# Side-chain substitutions in a minibinder directed at PurS

An arginine projecting from a β-strand marked the site examined on phosphoribosylformylglycinamidine synthase subunit PurS, from an Armatimonadota bacterium. All structures and binding outcomes were predictions, untested by experiment.

Target sequence: MPKITIHVTPKQTILDAQGRTVQDALHSLGFVGADNVRIGRHIELNLPDTVDAATATSQAKAMCDKLLANPVTEDYRVEVQS

Starting minibinder: SRAERRAFRFIAEVERASGGRVKLRLYYDSERDEYEASPASDPSDEDRKIIRRLARKRGAKIEREGKSFVFSDLNN

Co-folded model of the target and the binder:
Amino acid sequence: MPKITIHVTPKQTILDAQGRTVQDALHSLGFVGADNVRIGRHIELNLPDTVDAATATSQAKAMCDKLLANPVTEDYRVEVQS
Amino acid sequence: SRAERRAFRFIAEVERASGGRVKLRLYYDSERDEYEASPASDPSDEDRKIIRRLARKRGAKIEREGKSFVFSDLNN
Repeated sequence: MPKITIHVTPKQTILDAQGRTVQDALHSLGFVGADNVRIGRHIELNLPDTVDAATATSQAKAMCDKLLANPVTEDYRVEVQS
Repeated sequence: SRAERRAFRFIAEVERASGGRVKLRLYYDSERDEYEASPASDPSDEDRKIIRRLARKRGAKIEREGKSFVFSDLNN
């Protein structure tokens, strides 16, 4: 059963409003050295045992391209473990 | 894609040539549009030689002091 792990993060060139909000909060708590805070998503899923690793990789990319990541504002990294 | 096929071929060849001792994990990175293969555990010096030989044969870019093997459509 292929296991898919996906990390979705804002592109480095995109203003990450959630990351900035967290950074400001960390500064208020005394962690004034915290910089470039970025907030992303970790997604895990399994595919059926009938799906080989090459197909699993293509499907995971398609899931990211169609739904899990915004291609304009986000990057993703897929790990395929079979 | 061609890079994807090269990455999977490399992974299969390493596993076969090492007698099953070396299993590589596959990653895809959308920012660079690259496929990366890396060992799940630290290989022996002898197995590293096998991996490097096959990486050169398949045109992988070798990164992270020989721990990562990268395929893209830019590096046939």

Binder residues L26, Y28 and S30 formed backbone hydrogen bonds with target V80, V78 and Y76, pairing the two proteins beside that arginine, R77. Each variant was derived from and compared with the parent sequence, the best design at that point. Residues below belong to the binder unless assigned to the target.

## 1. Position 8

Substituting F to R at position 8 gave parity in predicted affinity, and the parent sequence was retained. On the binder's first helix, phenylalanine had rested against target A53 and A54. Arginine stayed against target A53 and hydrogen-bonded to its backbone and to target T57, perhaps offsetting the lost aromatic packing.

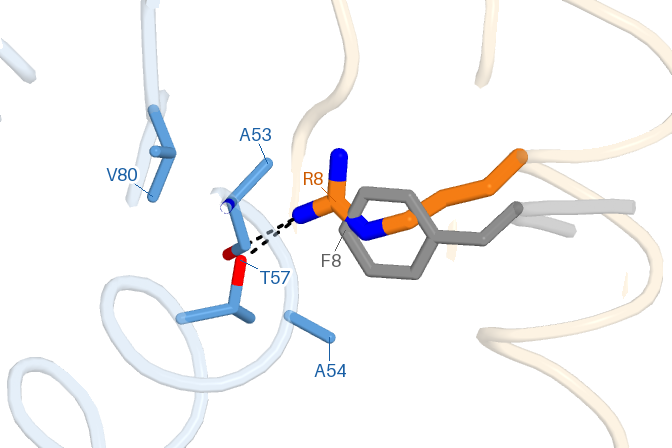
F to R at position 8, with the old side chain gray, the new one orange, and target A53, A54, T57 and V80 blue. Dashes in these pictures mark polar contacts in a single prediction; some don't hold up in repeat predictions, and the text doesn't count them.

## 2. Positions 4 and 31

With E to A at position 4 and E to D at position 31, the variant was predicted to bind about as tightly as the parent sequence and was not kept. Helix position 4 remained peripheral, and the shorter loop acid still lay near the like charge of target D75.

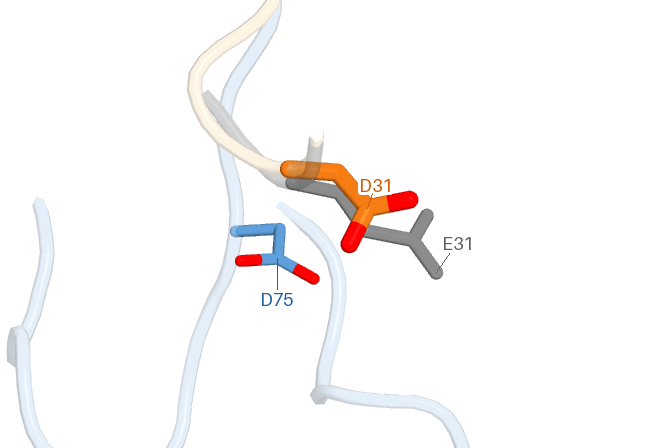
E to D at position 31, beside target D75.

## 3. Positions 8 and 27

Combining F to W at position 8 with Y to F at position 27 made the modelled binder stickier, and this became the parent sequence. Both rings kept their partners: target A53 and A54 for W8, and target R77 and E79 for F27 on the first strand. E4 settled against target T57, while R25 lost its salt bridge to target E79. These contacts did not clearly explain the gain, and neither substitution could be credited alone.

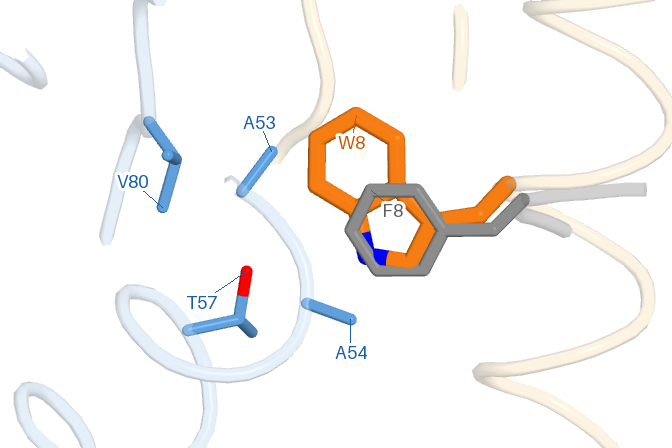
F to W at position 8, with target A53, A54, T57 and V80.

## 4. Position 27

Substituting F to R at position 27 lowered predicted affinity. A ring lying across target R77 and E79 gave way to a positive charge near that arginine, which lost its salt bridge with binder E36. Repulsion and lost packing probably outweighed the restored pairing of R25 with target E79.

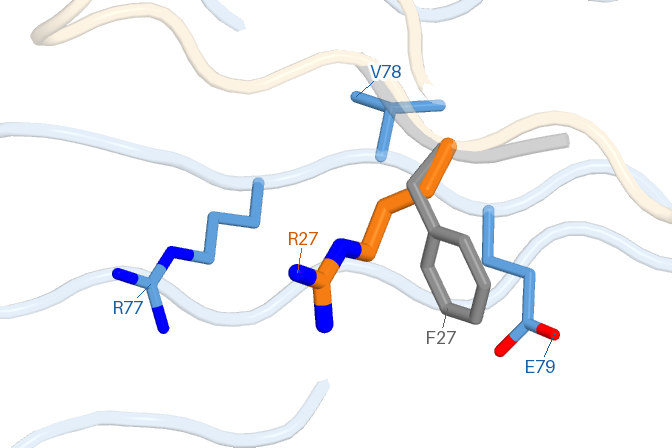
F to R at position 27, with target R77, V78 and E79.

## 5. Position 28

The variant carrying Y to A at position 28 was predicted to bind more tightly and became the parent sequence. Alanine gave up packing against target K61 and Y76 but kept the backbone hydrogen bond to target V78. W8 gained a hydrogen bond to target T57, and R25 regained its salt bridge to target E79, suggesting that less bulk let the binder seat better.

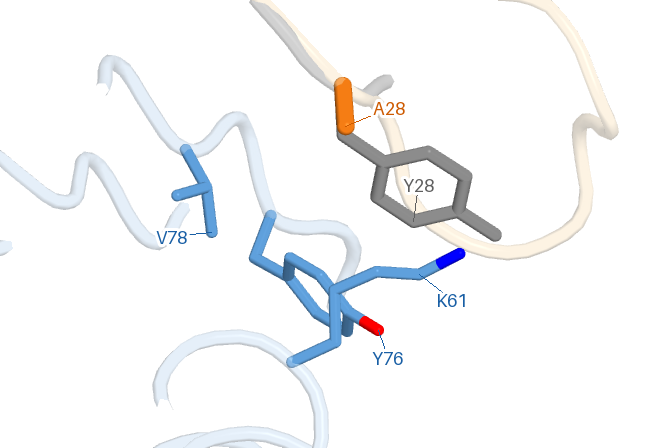
Y to A at position 28, with target K61, Y76 and V78.

## 6. Positions 8 and 27

Together, W to Y at position 8 and F to Y at position 27 made the binder far less sticky in the prediction. W8 had contacted target A53, T57 and V80, and F27 target R77 and E79. The variant could not be placed reliably, leaving the cause unresolved.

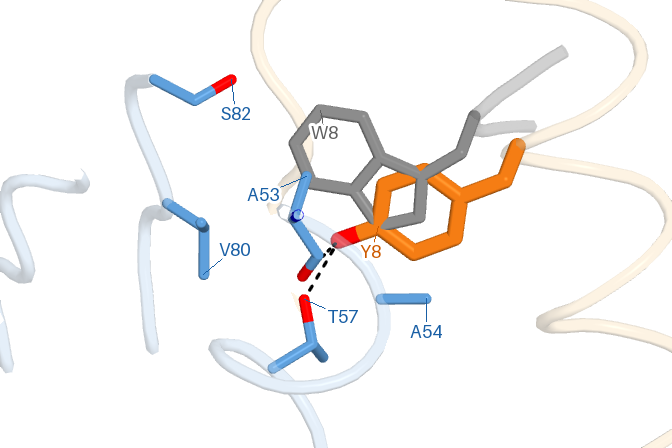
W to Y at position 8, with target A53, T57 and V80.

## 7. Position 36

Substituting E to A at position 36 reduced predicted affinity. This glutamate on the second strand had formed a salt bridge with target R77, which alanine scarcely reached. The missing charge pair was the likely cause.

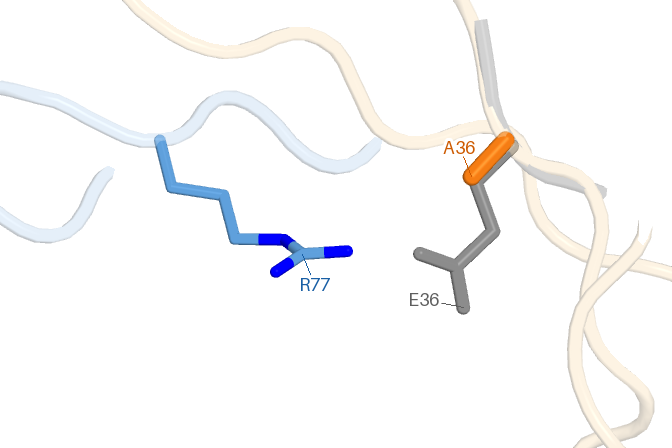
E to A at position 36, beside target R77.

## 8. Positions 8 and 40

With W to M at position 8 and A to T at position 40, computed binding was far weaker than for the parent sequence. No dependable arrangement of the complex emerged. Loop residue A40 had lacked a steady target contact, making loss of the tryptophan ring a plausible cause, though not an isolated one.

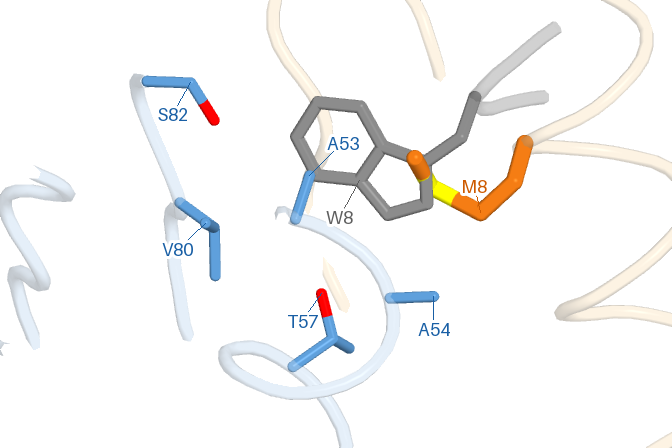
W to M at position 8, with target A53, T57 and V80.

## 9. Positions 28 and 36

Pairing A to T at position 28 with E to P at position 36 left the modelled binder far less sticky. Its placement was uncertain. Proline removed the acid that had paired with target R77 and may have distorted the strand, while threonine added branching where the binder met target V78.

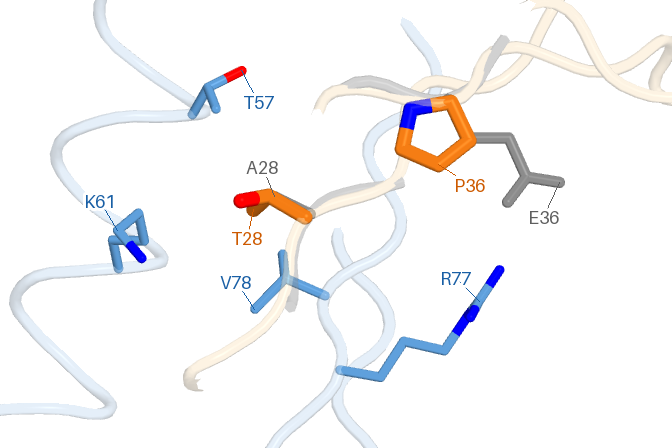
A to T at position 28 and E to P at position 36, with target T57, K61, R77 and V78.

## 10. Position 36

Substituting E to R at position 36 caused a large loss of predicted affinity. The salt bridge to target R77 became an encounter between positive charges. Adding repulsion to the lost attraction would explain why arginine fared worse than alanine.

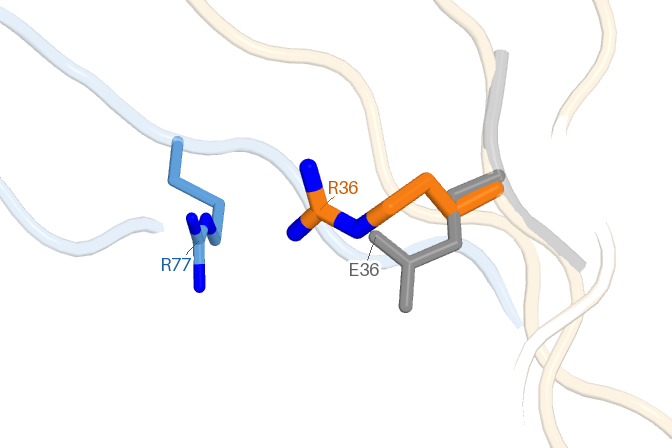
E to R at position 36, beside target R77.

## 11. Position 28

The variant with A to M at position 28 was expected to bind far less tightly than the parent sequence. Methionine kept the backbone bond and pressed against target K61 and V78, but Y35 lost its hydrogen bond to target K61, E31 its salt bridge to target K11, and R25 its packing against target E79. Bulk here apparently disturbed the wider interface.

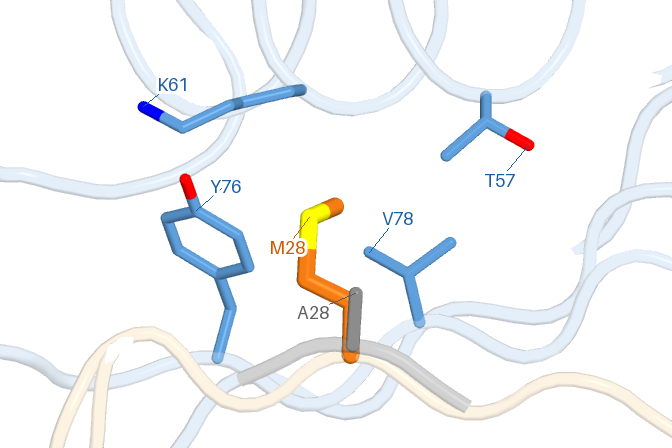
A to M at position 28, with target T57, K61, Y76 and V78.

## 12. Positions 4 and 25

Introducing E to P at position 4 and R to K at position 25 made the modelled binder stickier, and both entered the parent sequence. K25 preserved the salt bridge to target E79, while P4 only grazed the target helix. W8 gained a hydrogen bond to the backbone of target A53, L26 met target T57, and A28 met target K61, although Y35 lost its hydrogen bond to that lysine. The benefit may have been an indirect improvement in fit, arising from either substitution or both.

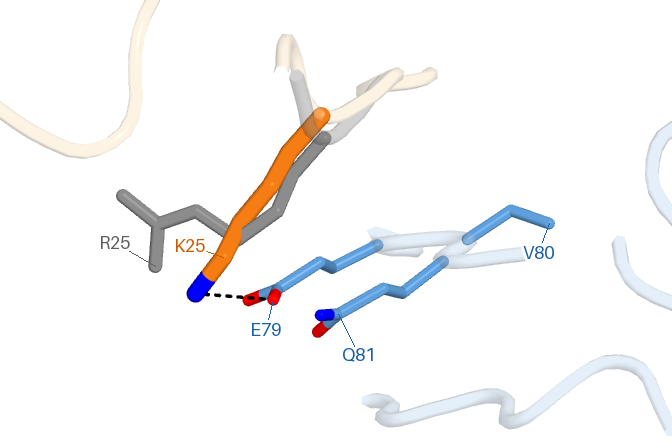
R to K at position 25, with target E79, V80 and Q81.

## 13. Positions 8 and 27

In the new parent sequence, W to Y at position 8 with F to Y at position 27 sharply reduced predicted affinity. W8 had spanned from target A53 and A54 to target V80, Q81 and S82. Y8 touched only target D52, A53 and A54, without the tryptophan's hydrogen bonds. Position 27 kept its partners, which implicated position 8 without isolating it.

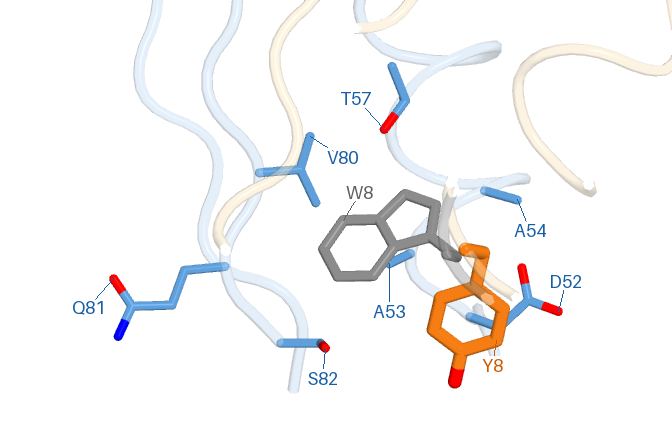
W to Y at position 8, with target D52, A53, A54 and V80.

## 14. Positions 8 and 25

With W to K at position 8 and K to R at position 25, the variant was predicted to bind less tightly. K8 formed a salt bridge with target D52, and R25 maintained the one with target E79. The new charge pair seemingly could not replace the tryptophan's broad contact, though the substitutions were not separated.

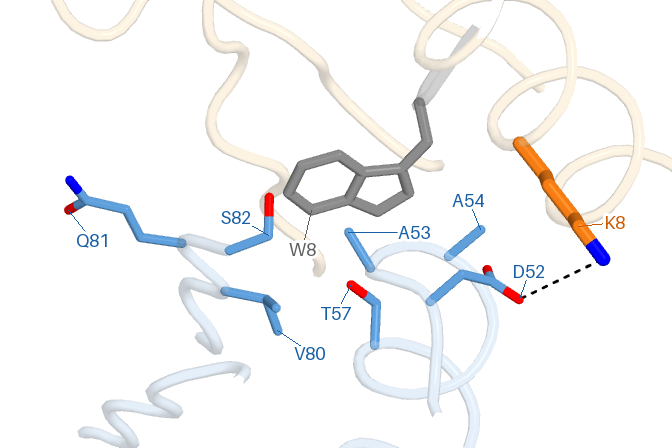
W to K at position 8, with target D52, A53, T57 and V80.

## 15. Position 8

Substituting W to I at position 8 made the modelled binder far less sticky. Isoleucine still lay against target A53 and A54 but lost the hydrogen bonds and the reach to target V80, Q81 and S82. Hydrophobicity alone appeared insufficient.

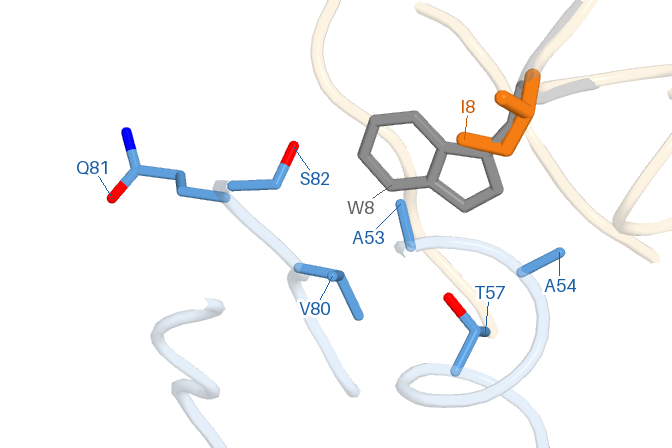
W to I at position 8, with target A53, A54, T57 and V80.

## 16. Positions 27 and 35

Combining F to V at position 27 with Y to Q at position 35 greatly lowered predicted affinity. F27 had covered target R77 and E79, and Y35 target T57 and K61. Removing both rings plausibly cost too much packing, but there was no trustworthy model of the complex to confirm this.

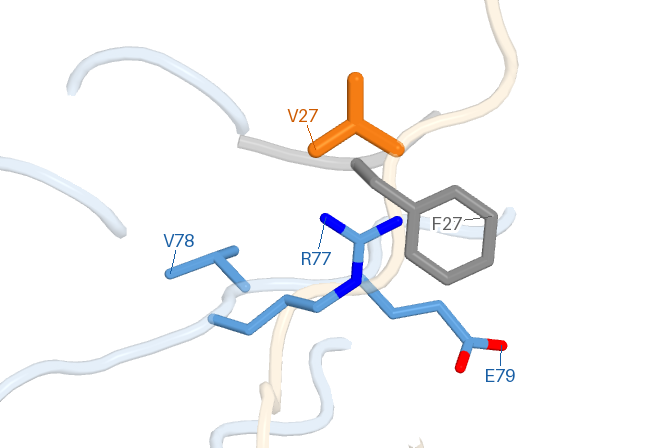
F to V at position 27, overlaid on the earlier design's pose, with target R77, V78 and E79.

## 17. Positions 28 and 35

The variant with A to K at position 28 and Y to W at position 35 was computed to bind less tightly. K28 lay against target K61, and W35 extended to target V78. However, E36 lost its salt bridge to target R77, W8 its hydrogen bond to target A53, and L26 its contact with target T57, suggesting that the larger side chains shifted the interface.

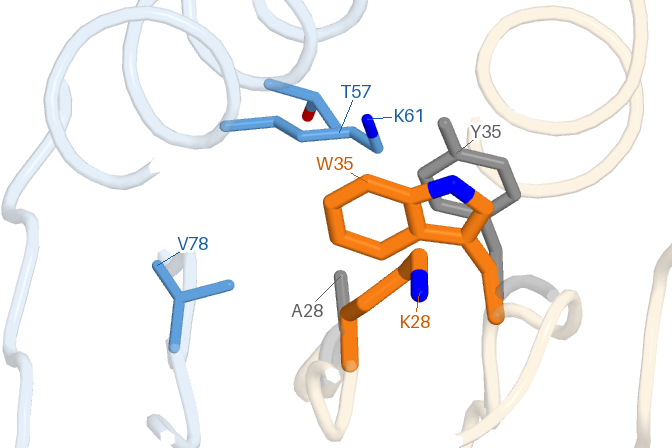
A to K at position 28 and Y to W at position 35, with target T57, K61 and V78.

## 18. Position 26

Substituting L to A at position 26 left the binder far less sticky in the prediction. The backbone hydrogen bond to target V80 survived, but packing against target T57 disappeared. Leucine probably filled space between the paired strands and the target helix.

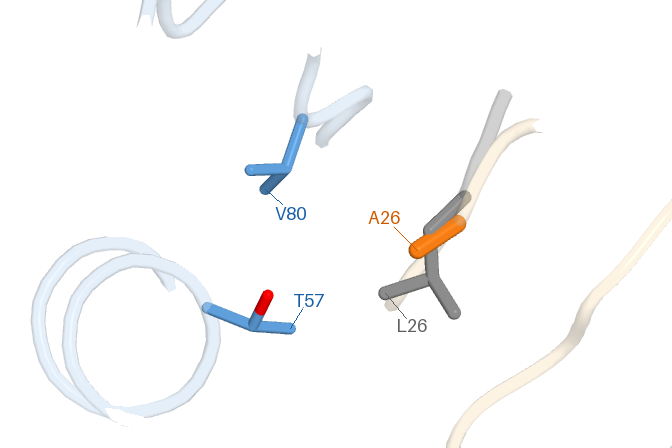
L to A at position 26, with target T57 and V80.

## 19. Positions 32 and 36

Together, R to Y at position 32 and E to L at position 36 produced a large drop in predicted affinity. Loop position 32 lost its backbone hydrogen bond to target K61, and leucine merely brushed target R77. The missing salt bridge fitted earlier results at position 36, though either substitution could have contributed.

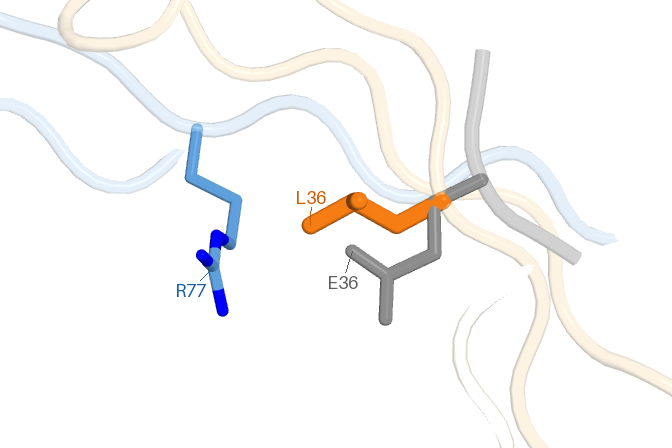
E to L at position 36, beside target R77.

## The resulting design and the preferences of PurS

Variant 12 was the best overall, with a confidently modelled interface and far better predicted binding than the start. It carried E to P at position 4, F to W at position 8, R to K at position 25, Y to F at position 27 and Y to A at position 28.

Final sequence: SRAPRRAWRFIAEVERASGGRVKLKLFADSERDEYEASPASDPSDEDRKIIRRLARKRGAKIEREGKSFVFSDLNN

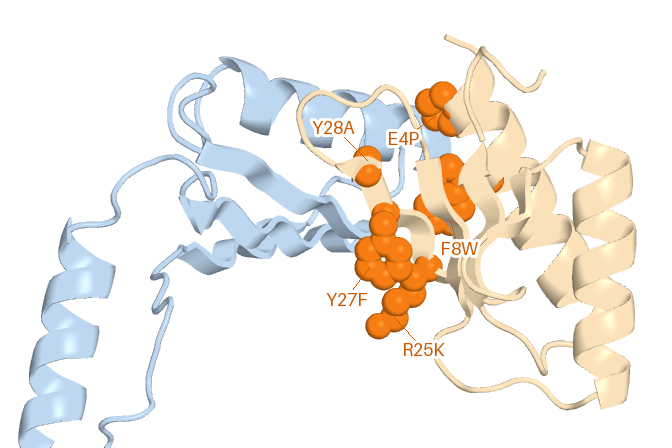
The final complex, with the target pale blue, the binder pale orange, and side chains differing from the start as orange spheres.

The predictions favored backbone pairing with target Y76, V78 and V80, supported by tryptophan at position 8, which both hydrogen-bonded to the target helix and reached its terminal strand. They also favored leucine at position 26 against target T57, a small alanine at position 28, and glutamate at position 36 opposite target R77. The best design also had aromatic rings at positions 27 and 35, D29 paired with target R77, and a positive residue at position 25 facing target E79, although their individual contributions were less firmly established.

The predictions disfavored positive charge near target R77, removal of the acid at position 36, smaller side chains at positions 8 and 26, and bulk at position 28, even when that bulk added local contacts.